Scientist: The target is the protein annotated as Bacteriocin-protection, YdeI or OmpD-Associated, or possibly one domain of it.

Target sequence: MTKREISGGMVHELPEDLKKALIAHPEALETWEDITPLARNEWICWVESAKKIATRNKRINWGCESLSEGKRRPCCWPGCPHR

Starting minibinder sequence: SEEEEKRKVKRAFKLMNRFMVDFYDYMGEEDDSEEERRKKKKKARKSYKRARKYADKLHKEYPDNEIVQEFIEVFNRKEPYMNQ

Predicted starting complex, target first:
Amino acid sequence: MTKREISGGMVHELPEDLKKALIAHPEALETWEDITPLARNEWICWVESAKKIATRNKRINWGCESLSEGKRRPCCWPGCPHR
Amino acid sequence: SEEEEKRKVKRAFKLMNRFMVDFYDYMGEEDDSEEERRKKKKKARKSYKRARKYADKLHKEYPDNEIVQEFIEVFNRKEPYMNQ
Repeated sequence: MTKREISGGMVHELPEDLKKALIAHPEALETWEDITPLARNEWICWVESAKKIATRNKRINWGCESLSEGKRRPCCWPGCPHR
Repeated sequence: SEEEEKRKVKRAFKLMNRFMVDFYDYMGEEDDSEEERRKKKKKARKSYKRARKYADKLHKEYPDNEIVQEFIEVFNRKEPYMNQ
């Protein structure tokens, strides 16, 4: 297994709760390892922007489900152009 | 040089990351008051303009750089929300 290396250390750290969820969902982790560093950063930013823990957990669960379906970027809000 | 290109891409990524934080902060909160949403939108628009300007410059300078191409694609997708 190889780490996803992103140049210059500019990548946000993968938060532990999201990391654990990805490990628990092999199909989501497979997509996660295949998408671009920028796409991973979008998922992390979306998860981390939640102010409430309940919202954060919902985003993590929705993210794992979406990634398992092969979706490569977050698009879970009303009016998102990539629904 | 290759080193210079990498430094510029790293800076562009930093600006893009600030925009992404501000963008998802604006788009994601359901409990915000109207005033809070206006402040978040203004912040996201400011970070968008700065990040987009730099990325556009880099795209002209390094048109074949795939990371920069991806930045432009993301900016294009999110631009309508910044003009609302």

All structures and changes in binding here are computer predictions, not laboratory measurements.

How does the mutant F13A+E70F fare?

Colleague: It scores far below the starting design, our template, and has no reliable pose. In the template, binder F13 in helix 1 rests against target M10 and L38. Binder E70 in helix 3 touches target L38, hydrogen-bonds to T36 and forms a salt bridge with R73. Alanine removes a ring and phenylalanine cannot make those polar bonds, so either swap could be responsible.

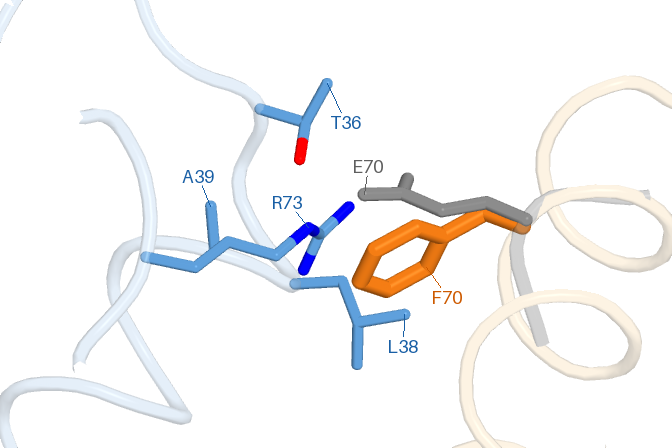
E70F laid onto the template's pose near target T36, L38 and R73, with old side chains gray, new ones orange and target residues blue. The close-ups each come from a single predicted structure, whose polar contacts are dashed; the text follows the consensus of the predictions, so the two can differ.

Scientist: What about E70L+Y81T?

Colleague: The modelled interface deteriorates sharply, leaving the placement uncertain. Leucine lacks the charge that pairs binder E70 with target R73. Binder Y81, in helix 3, lies against target G79 and P81 and hydrogen-bonds to the G79 backbone, a reach that threonine probably cannot match.

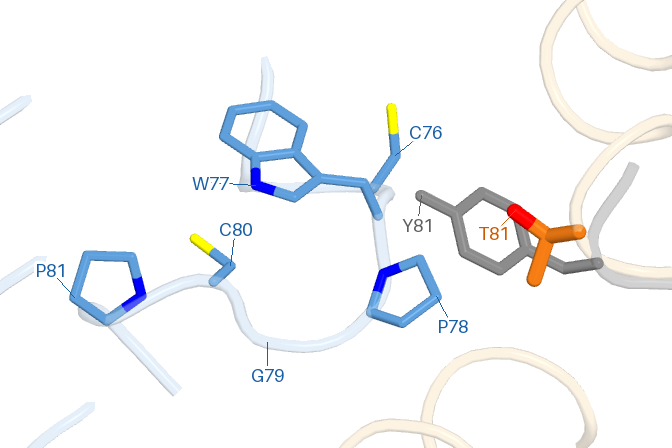
Y81T beside target W77, G79 and P81.

Scientist: And K14Q+E70A+V74I?

Colleague: This comes out far behind in the prediction, without a dependable pose. Binder K14 in helix 1 has no lasting target contact, while V74 in helix 3 touches target L38. Losing the bonds of binder E70 is a recurring suspect, though it never changes alone.

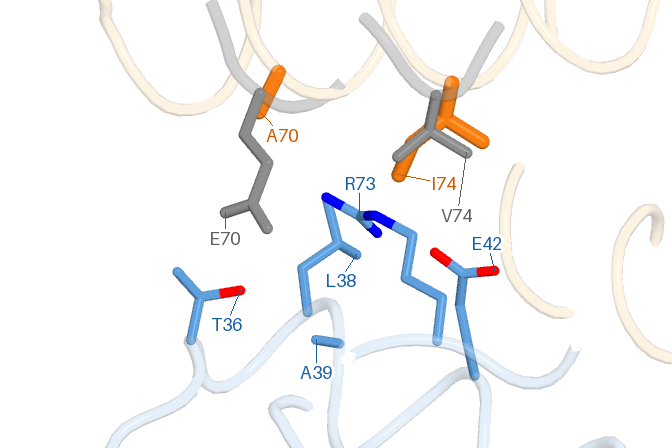
E70A and V74I near target T36, L38 and R73.

Scientist: What does M27F+V74Y do?

Colleague: Predicted affinity is essentially unchanged, so the template stays. Binder loop residue M27 leans on target W77, which phenylalanine only grazes. Tyrosine at binder 74 keeps target L38 and adds E42. Elsewhere, binder F13 gains target V11 and binder R77 meets target R73, but E70 loses its salt bridge. These changes may offset one another.

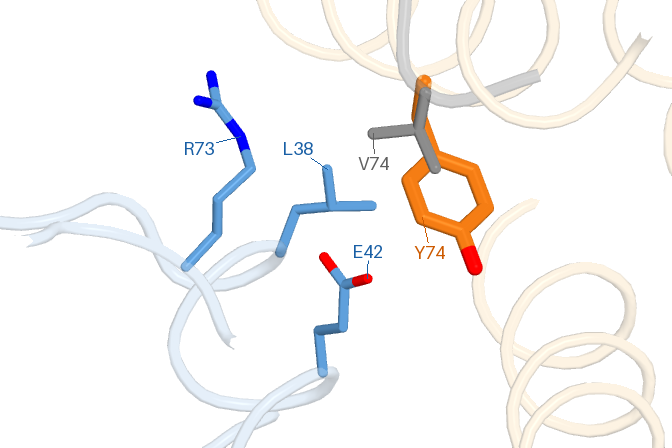
V74Y with target L38, E42 and R73.

Scientist: How about M20L+E70N?

Colleague: It scores below the template, and its pose is uncertain. Binder M20 in helix 1 sits against target L38, N41, E42 and C45, where branched leucine may fit differently. Asparagine at binder 70 can hydrogen-bond, but it is shorter than glutamate and uncharged.

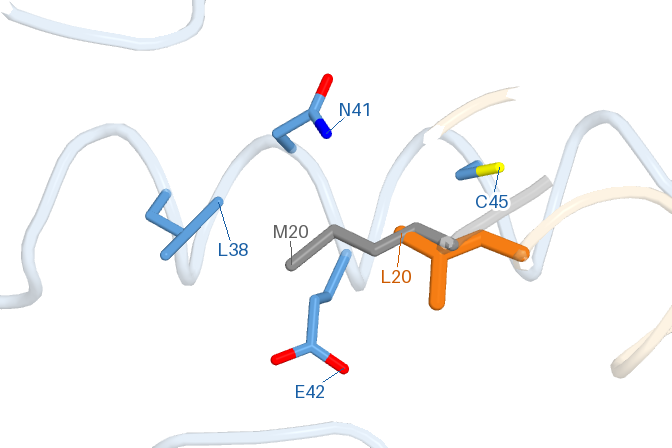
M20L facing target L38, N41, E42 and C45.

Scientist: What happens with N17P+M20F+Y24R?

Colleague: Predicted affinity decreases steeply, and no trustworthy pose emerges. All three swaps lie in helix 1. Binder N17 hydrogen-bonds to target H12 and N41, whereas proline cannot do the same and tends to bend helices. Binder Y24 nestles among target E42, C45, W46, P74 and W77, a largely nonpolar site that may suit arginine poorly. The effect of M20F cannot be separated out.

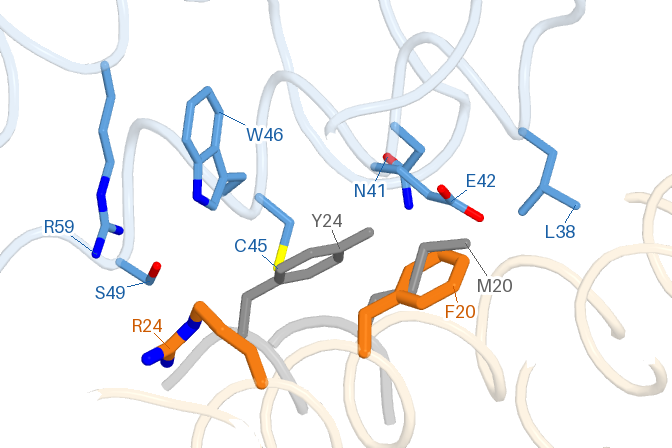
Y24R and M20F near target N41, E42, C45 and W46.

Scientist: And Y24V+E29W?

Colleague: That mutant falls far behind in the prediction and cannot be placed reliably. Valine is probably too small to cover the target surface under binder Y24. Binder loop residue E29 only brushes target S49, A50, K51 and R59, but bulky tryptophan could also be awkward there.

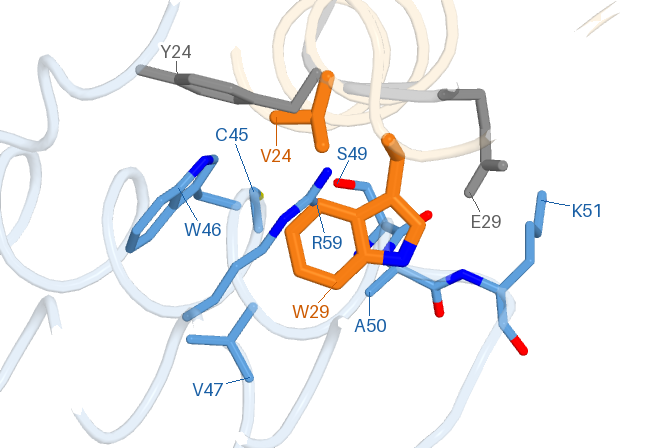
Y24V and E29W laid onto the template's pose near target C45, W46, S49 and K51.

Scientist: What comes of K10L+E29Q?

Colleague: It scores level with the template and is not kept. Binder position 10, in helix 1, makes no persistent contact as lysine or leucine. Glutamine at binder 29 adds a hydrogen bond to the backbone of target S49, while binder M20 loses touch with target N41. The glutamate's charge appears dispensable here.

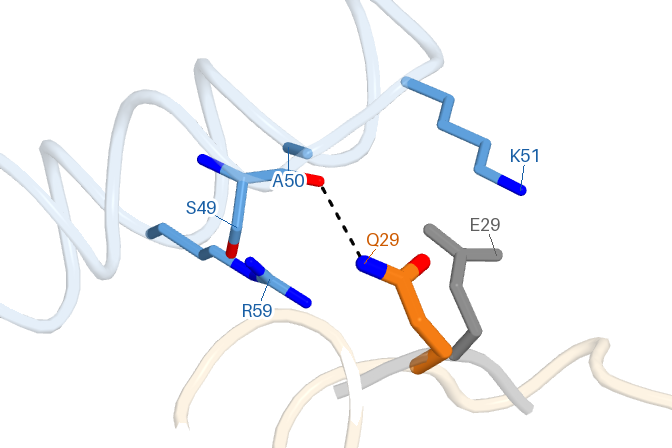
E29Q beside target S49, A50, K51 and R59.

Scientist: How does F13S+E29Y compare?

Colleague: The modelled interface deteriorates greatly, with no settled pose. Small, polar serine is an unlikely substitute for binder F13 against the oily target residues M10 and L38. The loop also receives a ring at binder 29, so the cause remains ambiguous.

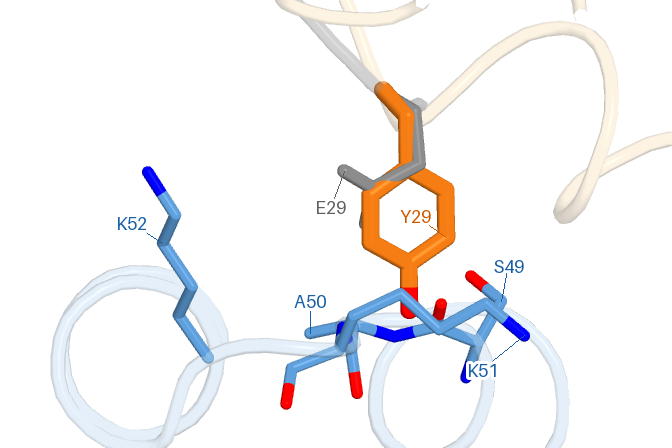
E29Y laid onto the template's pose near target S49, K51 and K52.

Scientist: What about M20F+V21L+F71M?

Colleague: It comes out ahead in the prediction and becomes the template. Binder F20 holds on to target L38, E42 and C45, though not N41. Next door, V21 hardly reached target C45, while the longer leucine presses on both C45 and H12. In helix 3, methionine at binder 71 has much less contact with target L38 than phenylalanine had. Binder F13 also gains target V11, and binder Y24 gives up C45. Fuller packing along helix 1 may explain the gain, but no single swap can take the credit.

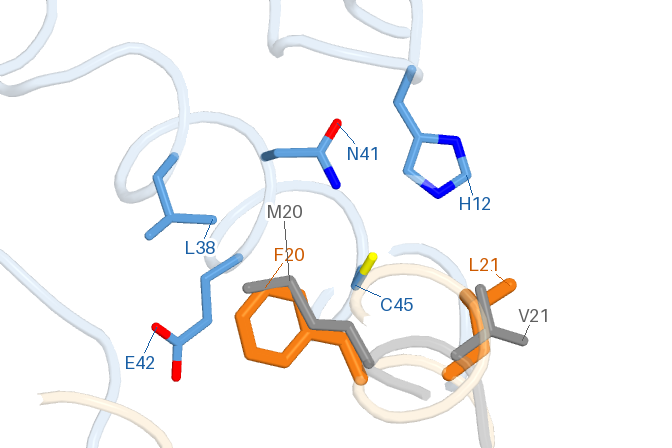
M20F and V21L against target H12, L38, E42 and C45.

Scientist: And V74I+K78R on that template?

Colleague: Predicted affinity decreases. Both swaps are in helix 3. Isoleucine at binder 74 turns faint contacts with target L38 and R73 into firmer ones. Arginine at binder 78 preserves lysine's salt bridge to target E42 and adds target W77. These contacts don't explain the decline.

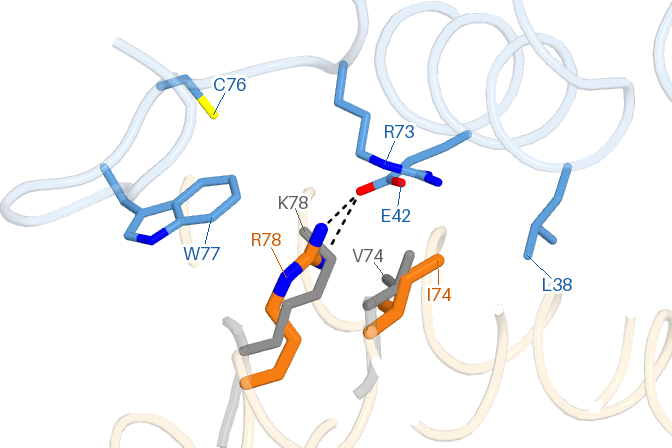
V74I and K78R near target L38, E42, R73 and W77.

Scientist: What does F13L+M27S give?

Colleague: It scores below the template. Binder F13 now spans target M10, V11, L38 and N41, while leucine retains only M10. Serine at binder 27 no longer stays on target W77 as methionine did. Both swaps give up nonpolar contact, a plausible cost.

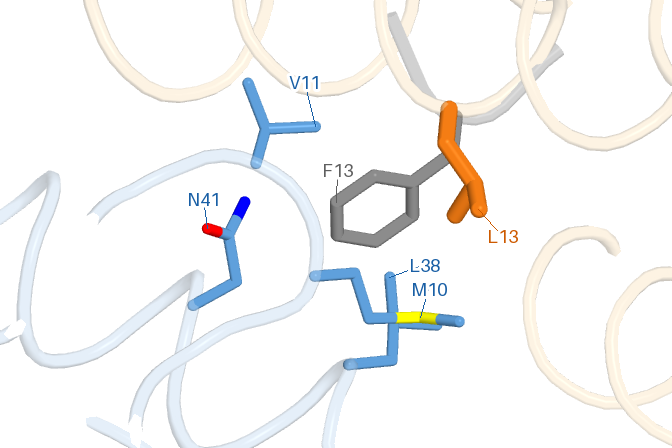
F13L beside target M10, V11, L38 and N41.

Scientist: How about D31P+E36D+K40L?

Colleague: This one ends up behind in the prediction. Proline removes the salt bridge from binder D31 to target K52 and may reshape the loop. Binder positions 36 and 40, in helix 2, have no regular target contact before or after. Binder R77 picks up target H82, but the missing charge pair may matter more.

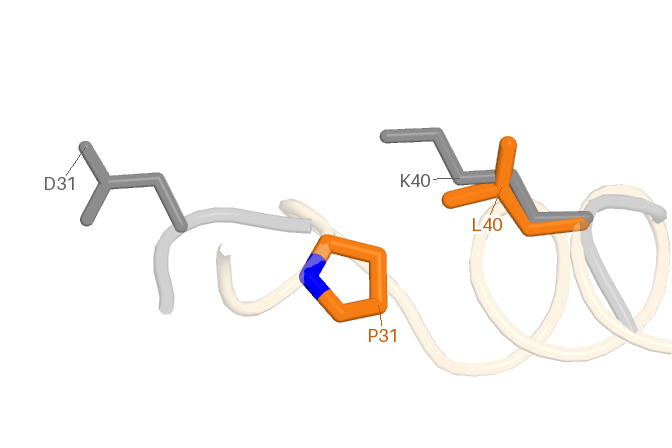
D31P and K40L, with the old binder laid onto the new pose and no target residue near enough to draw.

Scientist: And F20R+E29Y?

Colleague: It scores far below the template, with no credible pose. Arginine brings a charge where binder F20 covers target L38, E42 and C45, and burying it could be costly even beside a glutamate. Binder E29 has no stable contact in this template, yet every mutant with a ring there fares badly, always alongside another suspect swap.

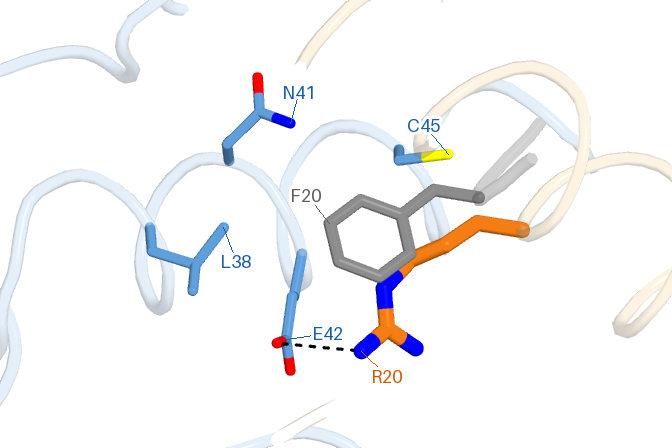
F20R facing target L38, N41, E42 and C45.

Scientist: What happens with N17T+D25S?

Colleague: The modelled interface improves, making this the new template. Binder N17 touched target V11 and hydrogen-bonded to H12 and N41. Threonine keeps the N41 bond and rests against H12, which suits a side chain with both a hydroxyl and a methyl group. At binder 25 in helix 1, aspartate skimmed target S49 and K51, and serine skims only S49. The contacts offer no clear reason for the gain.

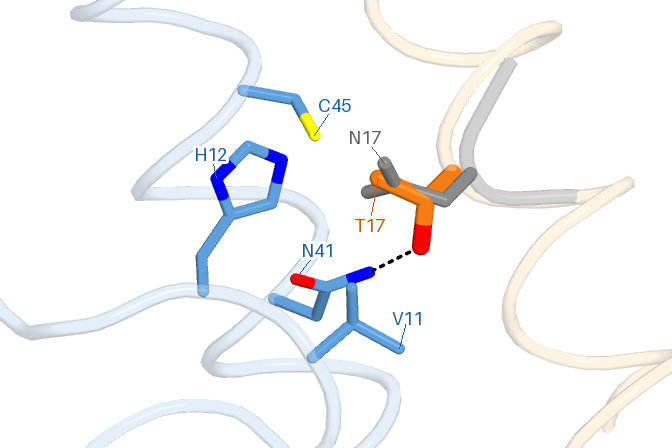
N17T near target V11, H12 and N41.

Scientist: What about F13L+R77G?

Colleague: Predicted affinity holds about steady, and the template stands. Leucine at binder 13 again keeps only target M10. Glycine in helix 3 removes the positive charge of binder R77 from beside target R73, and binder Y24 gains target C76 and a backbone hydrogen bond with R59. Reduced repulsion might offset the lost packing. Alternatively, leucine may be tolerable, and M27S may account for the earlier decline.

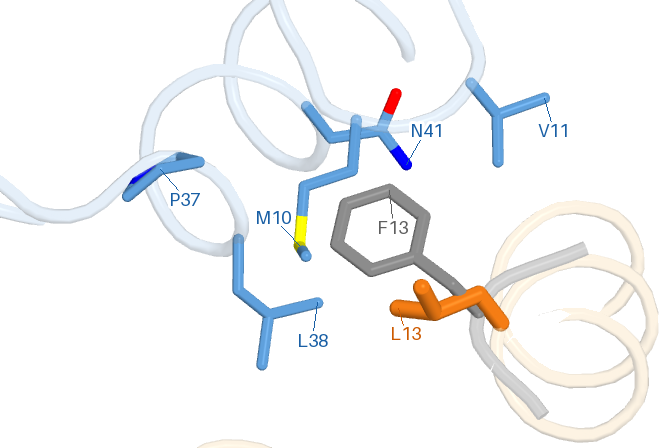
F13L with target M10, V11, L38 and N41.

Scientist: And F23I+G28A?

Colleague: Predicted affinity increases, so both swaps are carried forward. Binder F23 in helix 1 lay against target W77, whereas isoleucine just grazes C76. In the loop, alanine at binder 28 lightly touches target T55 as well as the R59 that glycine brushed. The new bonds form nearby: binder Y24 gains backbone hydrogen bonds with target S49 and R59, and binder E29 bonds to the backbone of target K52. Binder F20 lets go of target L38. The swaps may help the end of helix 1 and its loop settle against the target.

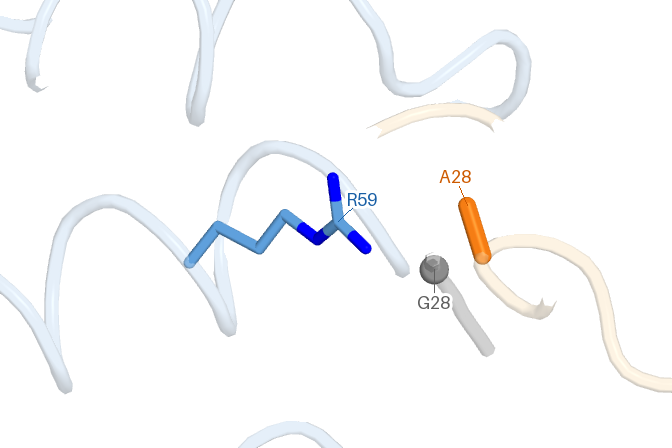
G28A beside target R59.

Scientist: Which design is best overall?

Colleague: That one, carrying N17T+M20F+V21L+F23I+D25S+G28A+F71M. It scores far above the starting design, and its interface is predicted with confidence.

Final sequence: SEEEEKRKVKRAFKLMTRFFLDIYSYMAEEDDSEEERRKKKKKARKSYKRARKYADKLHKEYPDNEIVQEMIEVFNRKEPYMNQ

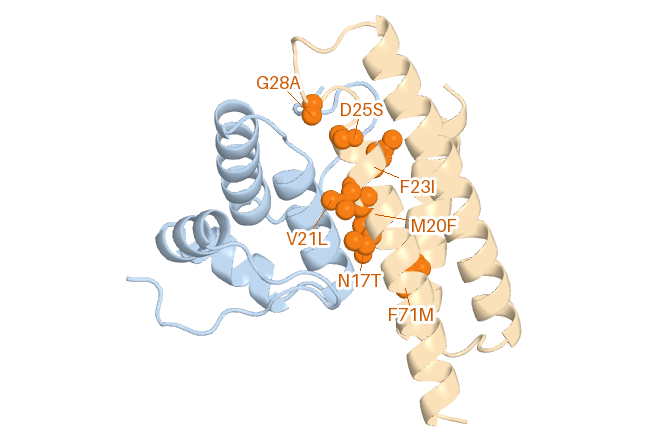
The whole final complex, with the target pale blue, the binder pale orange and side chains that differ from the start as orange spheres.

Scientist: So what does this target want from a binder?

Colleague: The predictions favor a largely nonpolar face on binder helix 1. F13 covers target M10, V11, L38 and N41, and M16 also meets L38. F20 and L21 converge on target C45. Y24 lies against target W46, P74 and C76 and hydrogen-bonds to E42, while compact, polar T17 bonds to target N41.

Around that face, they favor keeping the charge pairs: binder D31 with target K52, binder E70 with target R73, and binder K78 with target E42. Binder E70 also hydrogen-bonds to target T36, and every mutant replacing it scores lower. In the loop, binder E29 bonds to target T55 and the backbone of K51 and K52, while in helix 3, binder Y81 rests on target W77.

The predictions argue against very small side chains at binder 13, proline at 17 or 31, arginine at 20, arginine or valine at 24, and aromatic rings at 29. Each warning comes from combined swaps, so it is an inference. Extra contact alone does not ensure higher predicted affinity, as V74I+K78R shows. The favored design combines close packing along helix 1 with well-placed polar partners around its edge.